The starting design was an antibody Fv, modelled with loops from both its heavy chain (HC) and its light chain (LC) against the prophage DNA packaging protein NU1 from Lactobacillus.

Target sequence: MNIVLSEEMQQELTDSLLHVVEDYLDSLQFESKEKQPFLGRKKAAEWFGVAPTTLDAWVKAGAPVAIVNGSRLYGKEPITQWLADHQITNDVSGK

Starting design: VH: EVKLLESGGGLVKPGGSLKLSCTASGISLRKQWMSWVRQIPEKRLEWVASITNDDQTFYPDSVAGRFTISRDNVRNILYLQMSSLRSEDTALYYCAREFDFDYWGQGTLVTVSS VL: DIVMTQAAFSNPVTLGTSASISCRSTKSIQDDDGDNGLYWYLQKPGQSPQLLIYQLSNLASGVPNRFSSSGSGTDFTLRISRVEAEDVGVYYCAQEYKSRWTFGGGTKLEIK

The two are predicted to dock like this:
Amino acid sequence: MNIVLSEEMQQELTDSLLHVVEDYLDSLQFESKEKQPFLGRKKAAEWFGVAPTTLDAWVKAGAPVAIVNGSRLYGKEPITQWLADHQITNDVSGK
Amino acid sequence: EVKLLESGGGLVKPGGSLKLSCTASGISLRKQWMSWVRQIPEKRLEWVASITNDDQTFYPDSVAGRFTISRDNVRNILYLQMSSLRSEDTALYYCAREFDFDYWGQGTLVTVSS
Amino acid sequence: DIVMTQAAFSNPVTLGTSASISCRSTKSIQDDDGDNGLYWYLQKPGQSPQLLIYQLSNLASGVPNRFSSSGSGTDFTLRISRVEAEDVGVYYCAQEYKSRWTFGGGTKLEIK
């Protein structure tokens, strides 16, 4: 016994498959971003939970930035280490 | 208060060399992004050198191979070594904190004339 | 190789009214993250340049909020609401793209 789908049912099935594919592709993009060790300015600010202007202030205060072909890349680990090192540096009175 | 003070400008003949200095106070140049920007007498500003907090350097094509930016973190001095000078290098030379040029010195005048 | 173009003079304005200064680039200055590295500076007579606006629309420290900046791609505008006498000077735009800078030729603000 053969089952024949109506043209409307074929369209609905196609639309459903496209939604599934779109959802899967979105999840792959999210995982790829989570694995990147270096980010652009806006994404790095988002990663650290700060405004991009706060990230700018960190760089002015000495936070590391990698430069590749003129592009500025912000390393998750190097900046995390810089933040950890600066939690103590404002108190020099005990020298 | 941050202060930047340039020195070392003067009159030099074409083909000559000069080394400019920028003495910083109120900030440590260690791990700073610094630049030299010149102002040509009619009013145009032109970027001529940058040094990053990791000592990478950048230059426009107009000065590449002739100018070298460097710094002495112990003395807190930024330098611009200029060689093979041309008349079009005549300008007021500022040092400035890069990333957004939020601090500028008052400039030192370089005149290249025969 | 990105050229920033400004008119040499603004339209003269009456004190207390608004002024606009335009800046145009020969190429888009938008980076891979969508940021426009656009900056505005004021040079008052006899002084060094001072930063007004960084990264397109952010006011520098101490700059009154009557200054604002907008634009995208190749066309950018600085606006000054309620122009004051102390605003007289030359306004420069500048761009940063991949660690290279170019400046506009400057626009002199004229007051009637």

Every structure and outcome described here was computed, and none was measured. Numbering runs sequentially along each chain, and binder residues carry an HC or LC label.

The heavy chain covered the target's V59, V65 and I67, with HC W33 lying across them, HC F99 beside it, and HC D100 and HC D102 forming salt bridges to target K60. The light chain reached the target's R41 and K42 through CDR-L1, and its G70 and R72 through CDR-L3.

The first candidate, HC R97Y/LC S99R, was predicted to impair binding severely. HC R97, in CDR-H3, had sat near the like charge of target K60, while LC S99, in CDR-L3, had hydrogen-bonded to the backbone of target G70. The variant could not be placed reliably, so its new contacts were unknown. Arginine may have been too large for that loop, or the tyrosine may have disturbed CDR-H3. The starting design remained the running best.

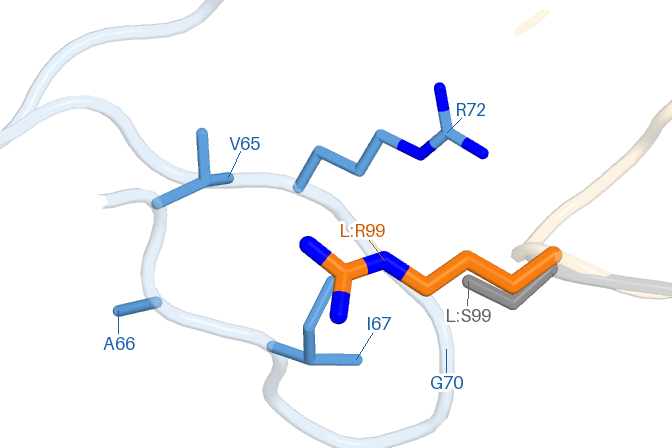
LC S99R laid onto the earlier pose near target I67, G70 and R72, with the old side chain in gray, the new one in orange and target residues in blue. In every panel, a dashed line is a polar contact in that particular model; the description keeps to bonds found in a majority of the models.

HC N53K/LC D35S was expected to reduce affinity. HC N53, in CDR-H2, had hydrogen-bonded to the backbone of target A63, and LC D35, in CDR-L1, had formed salt bridges with target R41 and K42. No dependable pose emerged. Both edits made the binder more positive, which plausibly suited this basic surface poorly.

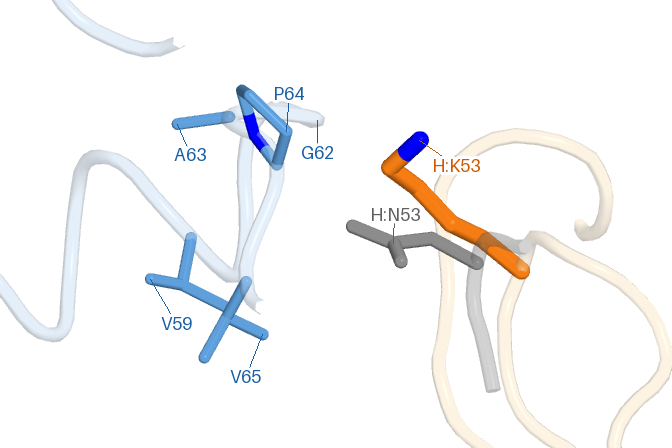
HC N53K near target V59, A63 and V65.

Next came HC T52I/HC F99V, which was expected to hurt binding. HC T52, in CDR-H2, had only grazed target I67, whereas the CDR-H3 ring of HC F99 had rested against target D56, V59 and R72. Valine offers far less surface than that ring, but with two edits and an uncertain placement, the cause stayed open.

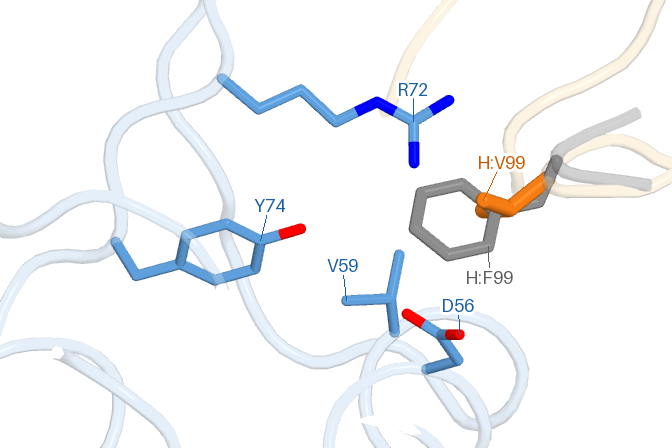
HC F99V with target D56, V59, R72 and Y74.

On its own, HC F99L was predicted to impair binding. Leucine kept the position hydrophobic, yet the model no longer settled on an arrangement. This suggested that the site between target D56, V59 and R72 needed more than a greasy side chain, perhaps the broad, flat face of an aromatic ring.

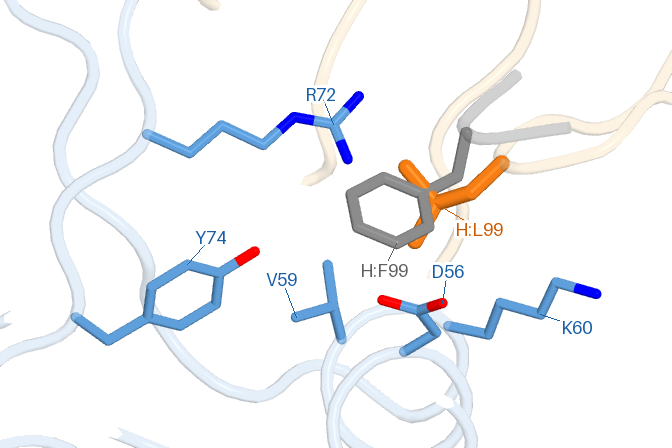
HC F99L among target D56, V59, K60 and R72.

With LC E96D, predicted binding was essentially unchanged. The CDR-L3 glutamate had formed a salt bridge with target R72, and aspartate, one carbon shorter, only just reached it. That bridge apparently contributed little in this setting, and the edit was not kept.

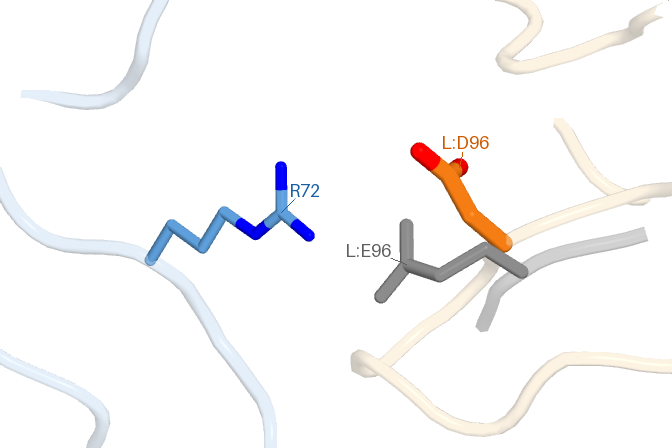
LC E96D beside target R72.

HC Q32W was expected to reduce affinity. The CDR-H1 glutamine had hydrogen-bonded to the backbone of target K60. The variant's pose was unresolved, but a rigid indole may have been unable to reproduce a bond made by a slender, flexible amide.

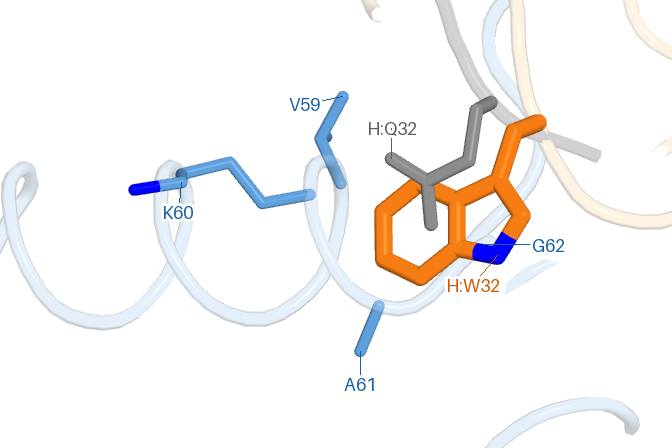
HC Q32W near target V59, K60, A61 and G62.

The pair HC Q56R/LC K98Y was expected to hurt binding. HC Q56, in CDR-H2, had leaned on target I67, and LC K98, in CDR-L3, on target G70. Both replacements were bulkier and might have crowded this stretch, though no trustworthy pose was available to show it. The starting design was still the running best.

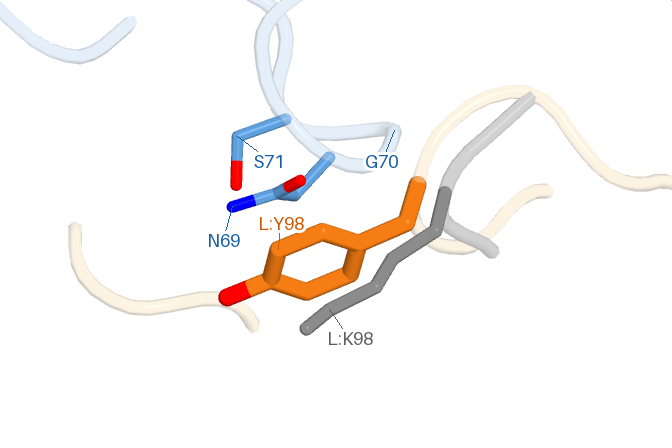
LC K98Y near target N69, G70 and S71.

LC D33F/LC Y54I was predicted to improve binding greatly. In CDR-L1, LC D33 had touched target G40 and hydrogen-bonded to the backbone of target R41 and K42. The phenylalanine instead nestled against target L39, G40 and L73, a nonpolar patch well suited to a ring. At the framework position, LC Y54 had rested on target T53, while the isoleucine merely brushed target R41, T53 and D56.

Other contacts shifted too. HC E98 gained a salt bridge to target R72, and HC R97 came to lie against target K60. Meanwhile HC D100 drew near the like charge of target D56, and LC D35 lost its salt bridges. The new hydrophobic contact was a plausible source of the gain, but neither edit was tried alone. Both were carried forward in the new running best.

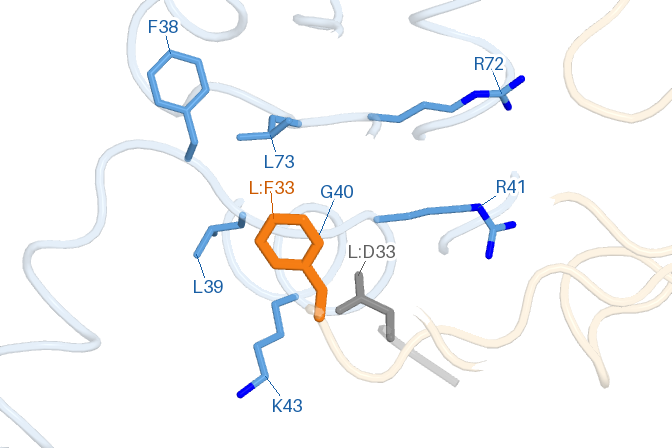
LC D33F with target L39, G40, R41 and L73.

On that background, HC D100E/LC D35S was expected to reduce affinity sharply. HC D100, in CDR-H3, had bridged to target K60 while lying close to target D56, and LC D35 had hydrogen-bonded to the backbone of target R41. The variant had no reliable placement. A longer acid may have fitted poorly between those opposite charges, or serine may have failed to replace the backbone bond.

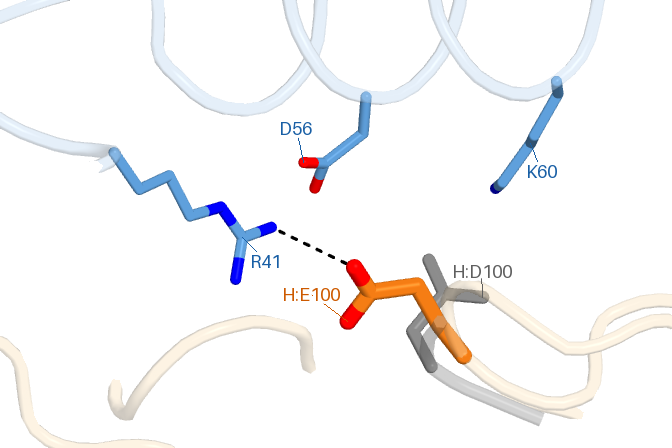
HC D100E with target R41, D56 and K60.

The single edit LC D35K was predicted to impair binding severely, and its pose was also uncertain. Lysine cannot accept a hydrogen bond as aspartate does, and it brought positive charge toward target R41 and K42. The acid therefore seemed valuable even without its former salt bridges.

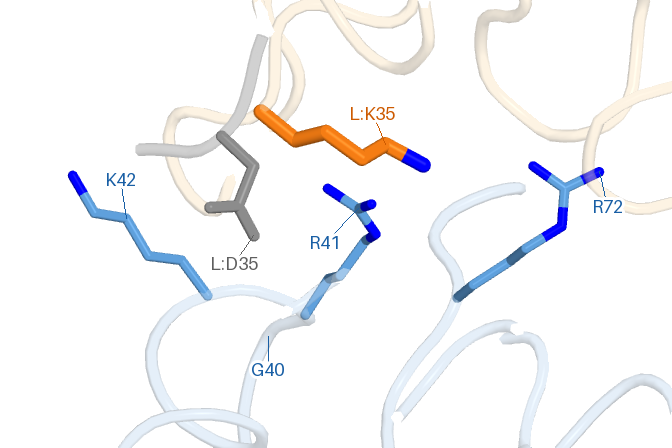
LC D35K near target G40, R41, K42 and R72.

LC F33I/LC S99T was expected to hurt binding badly. LC F33 had covered target L39, G40 and L73, and LC S99 had hydrogen-bonded to both target G70 and R72. The new contacts could not be established. Isoleucine might have covered the patch less well, or threonine's extra methyl might have crowded a close backbone contact.

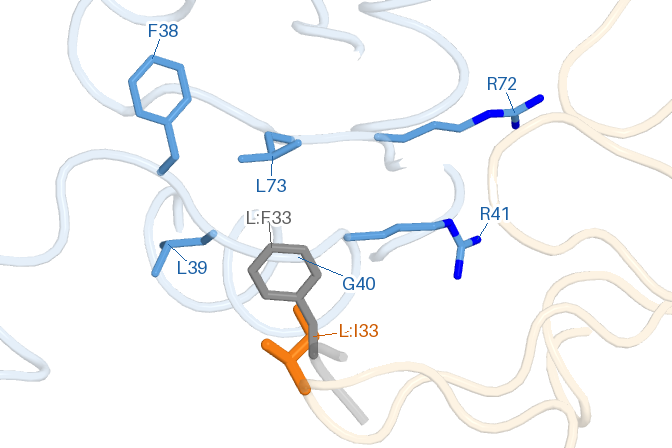
LC F33I laid onto the earlier pose near target L39, G40 and L73.

For HC W33A/HC F99E, affinity was expected to fall steeply. HC W33, in CDR-H1, had spanned target V59, V65, I67 and R72, with HC F99 alongside. The edits removed both rings and introduced an acid where phenylalanine had met target D56. No convincing complex formed in the model, probably because so much nonpolar contact was gone.

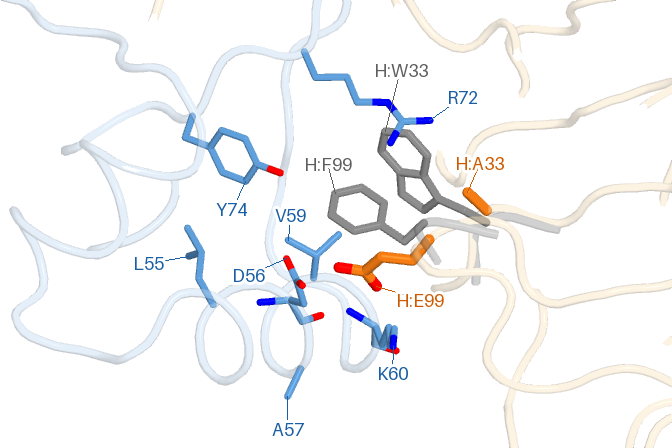
HC F99E/HC W33A laid onto the earlier pose near target D56, V59, K60 and R72.

HC D100N/HC D102A was predicted to impair binding greatly. Both CDR-H3 aspartates had formed salt bridges with target K60, and neither replacement carries a charge. Although the pose was undetermined, pairing with that lysine appeared to outweigh any relief of repulsion from target D56. The running best stayed as it was.

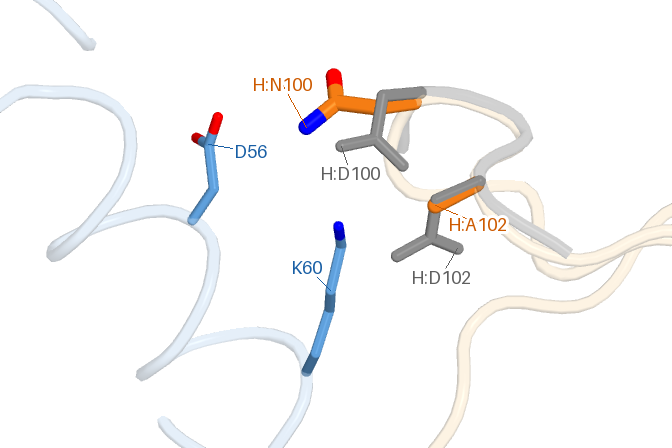
HC D100N/HC D102A laid onto the earlier pose beside target D56 and K60.

HC F99W was expected to enhance affinity. Tryptophan kept the phenylalanine's contacts with target D56, V59 and R72, extended to target K60, V65 and Y74, and added a hydrogen bond to target D56. A larger ring with a polar NH seemed to suit this partly charged, partly nonpolar site, consistent with the poorer results for leucine, valine and glutamate. The edit joined the running best.

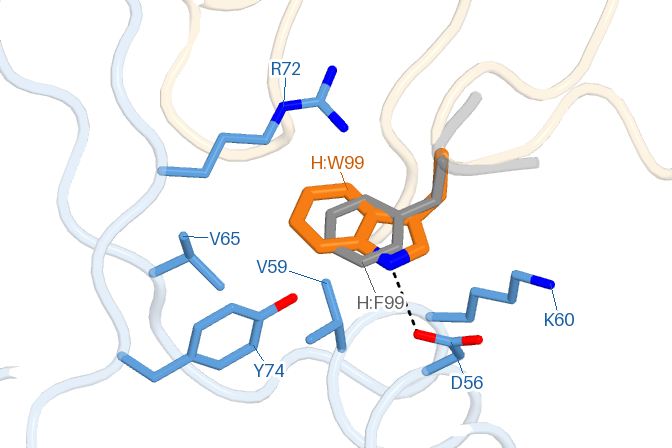
HC F99W among target D56, V59, K60, V65, R72 and Y74.

HC W33F/HC T52V was predicted to improve binding. With tryptophan now at HC 99, HC W33 had been touching target I67 and R72, and the smaller phenylalanine settled onto target V59, V65 and I67. HC T52 had made no lasting contact, whereas valine met target I67.

Nearby, HC N53 gained a hydrogen bond to the backbone of target V65, HC Q56 traded its packing against target I67 for a bond to that residue's backbone, and the backbone of HC W99 bonded to target R72. LC S99 lost its bond to that arginine. The smaller ring may have fitted better beside HC W99, though the edits' separate effects were unknown. Both were carried forward.

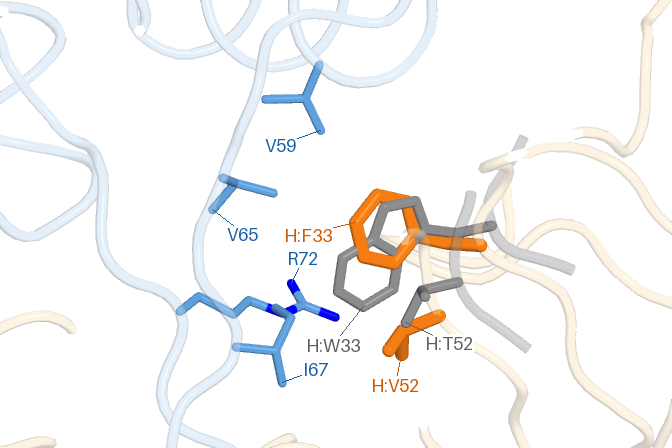
HC W33F/HC T52V with target V59, V65, I67 and R72.

LC L59R was expected to leave affinity about the same. Leucine and arginine alike only skimmed target T53, so this CDR-L2 position probably lay too far out to matter. The edit was not kept.

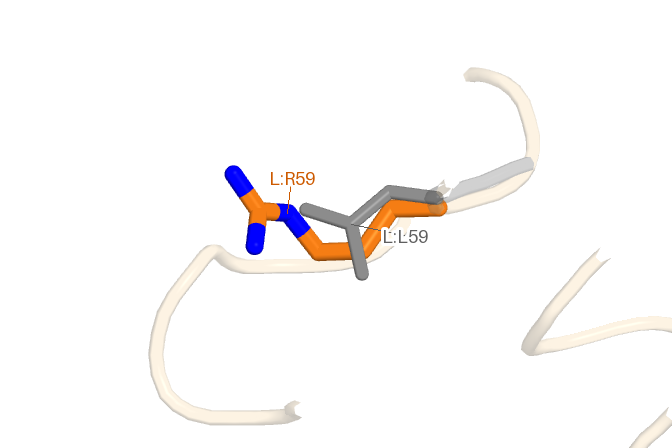
LC L59R, with no target residue close enough to be drawn.

The best design overall carried HC W33F/HC T52V/HC F99W and LC D33F/LC Y54I. Its interface was confidently modelled, and it was predicted to bind far better than the starting design.

Final design: VH: EVKLLESGGGLVKPGGSLKLSCTASGISLRKQFMSWVRQIPEKRLEWVASIVNDDQTFYPDSVAGRFTISRDNVRNILYLQMSSLRSEDTALYYCAREWDFDYWGQGTLVTVSS VL: DIVMTQAAFSNPVTLGTSASISCRSTKSIQDDFGDNGLYWYLQKPGQSPQLLIIQLSNLASGVPNRFSSSGSGTDFTLRISRVEAEDVGVYYCAQEYKSRWTFGGGTKLEIK

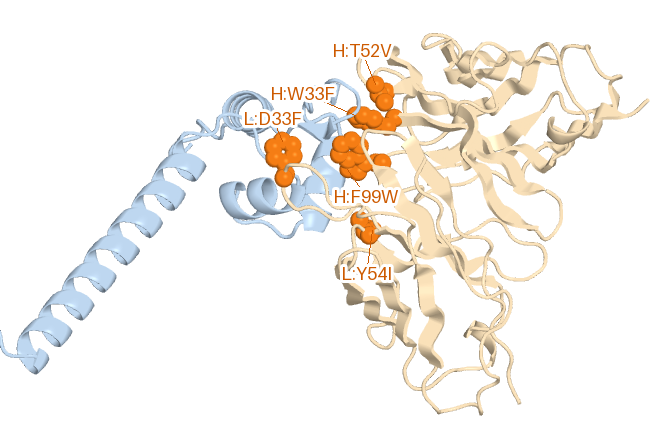
The whole final complex, with the target in pale blue, the binder in pale orange and the side chains that differ from the start as orange spheres.

Taken together, the predictions favored covering the target's nonpolar patches with well-fitted rings. The clearest case was tryptophan at HC 99, against the helix bearing target D56 and V59. Phenylalanine at HC 33 with valine at HC 52 suited the target's V59, V65 and I67, and phenylalanine at LC 33, introduced with isoleucine at LC 54, suited its L39 and L73. Around these, the predictions favored aspartates at HC 100 and HC 102 for target K60, aspartate at LC 35 near target R41, and glutamine at HC 32 for the target backbone. Serine at LC 99 also appeared worth keeping, though it was only changed in paired edits. The things to avoid were losing the ring at HC 99, neutralizing the acids at target K60, placing positive charge beside target R41 and K42, and crowding close backbone contacts with bulky side chains.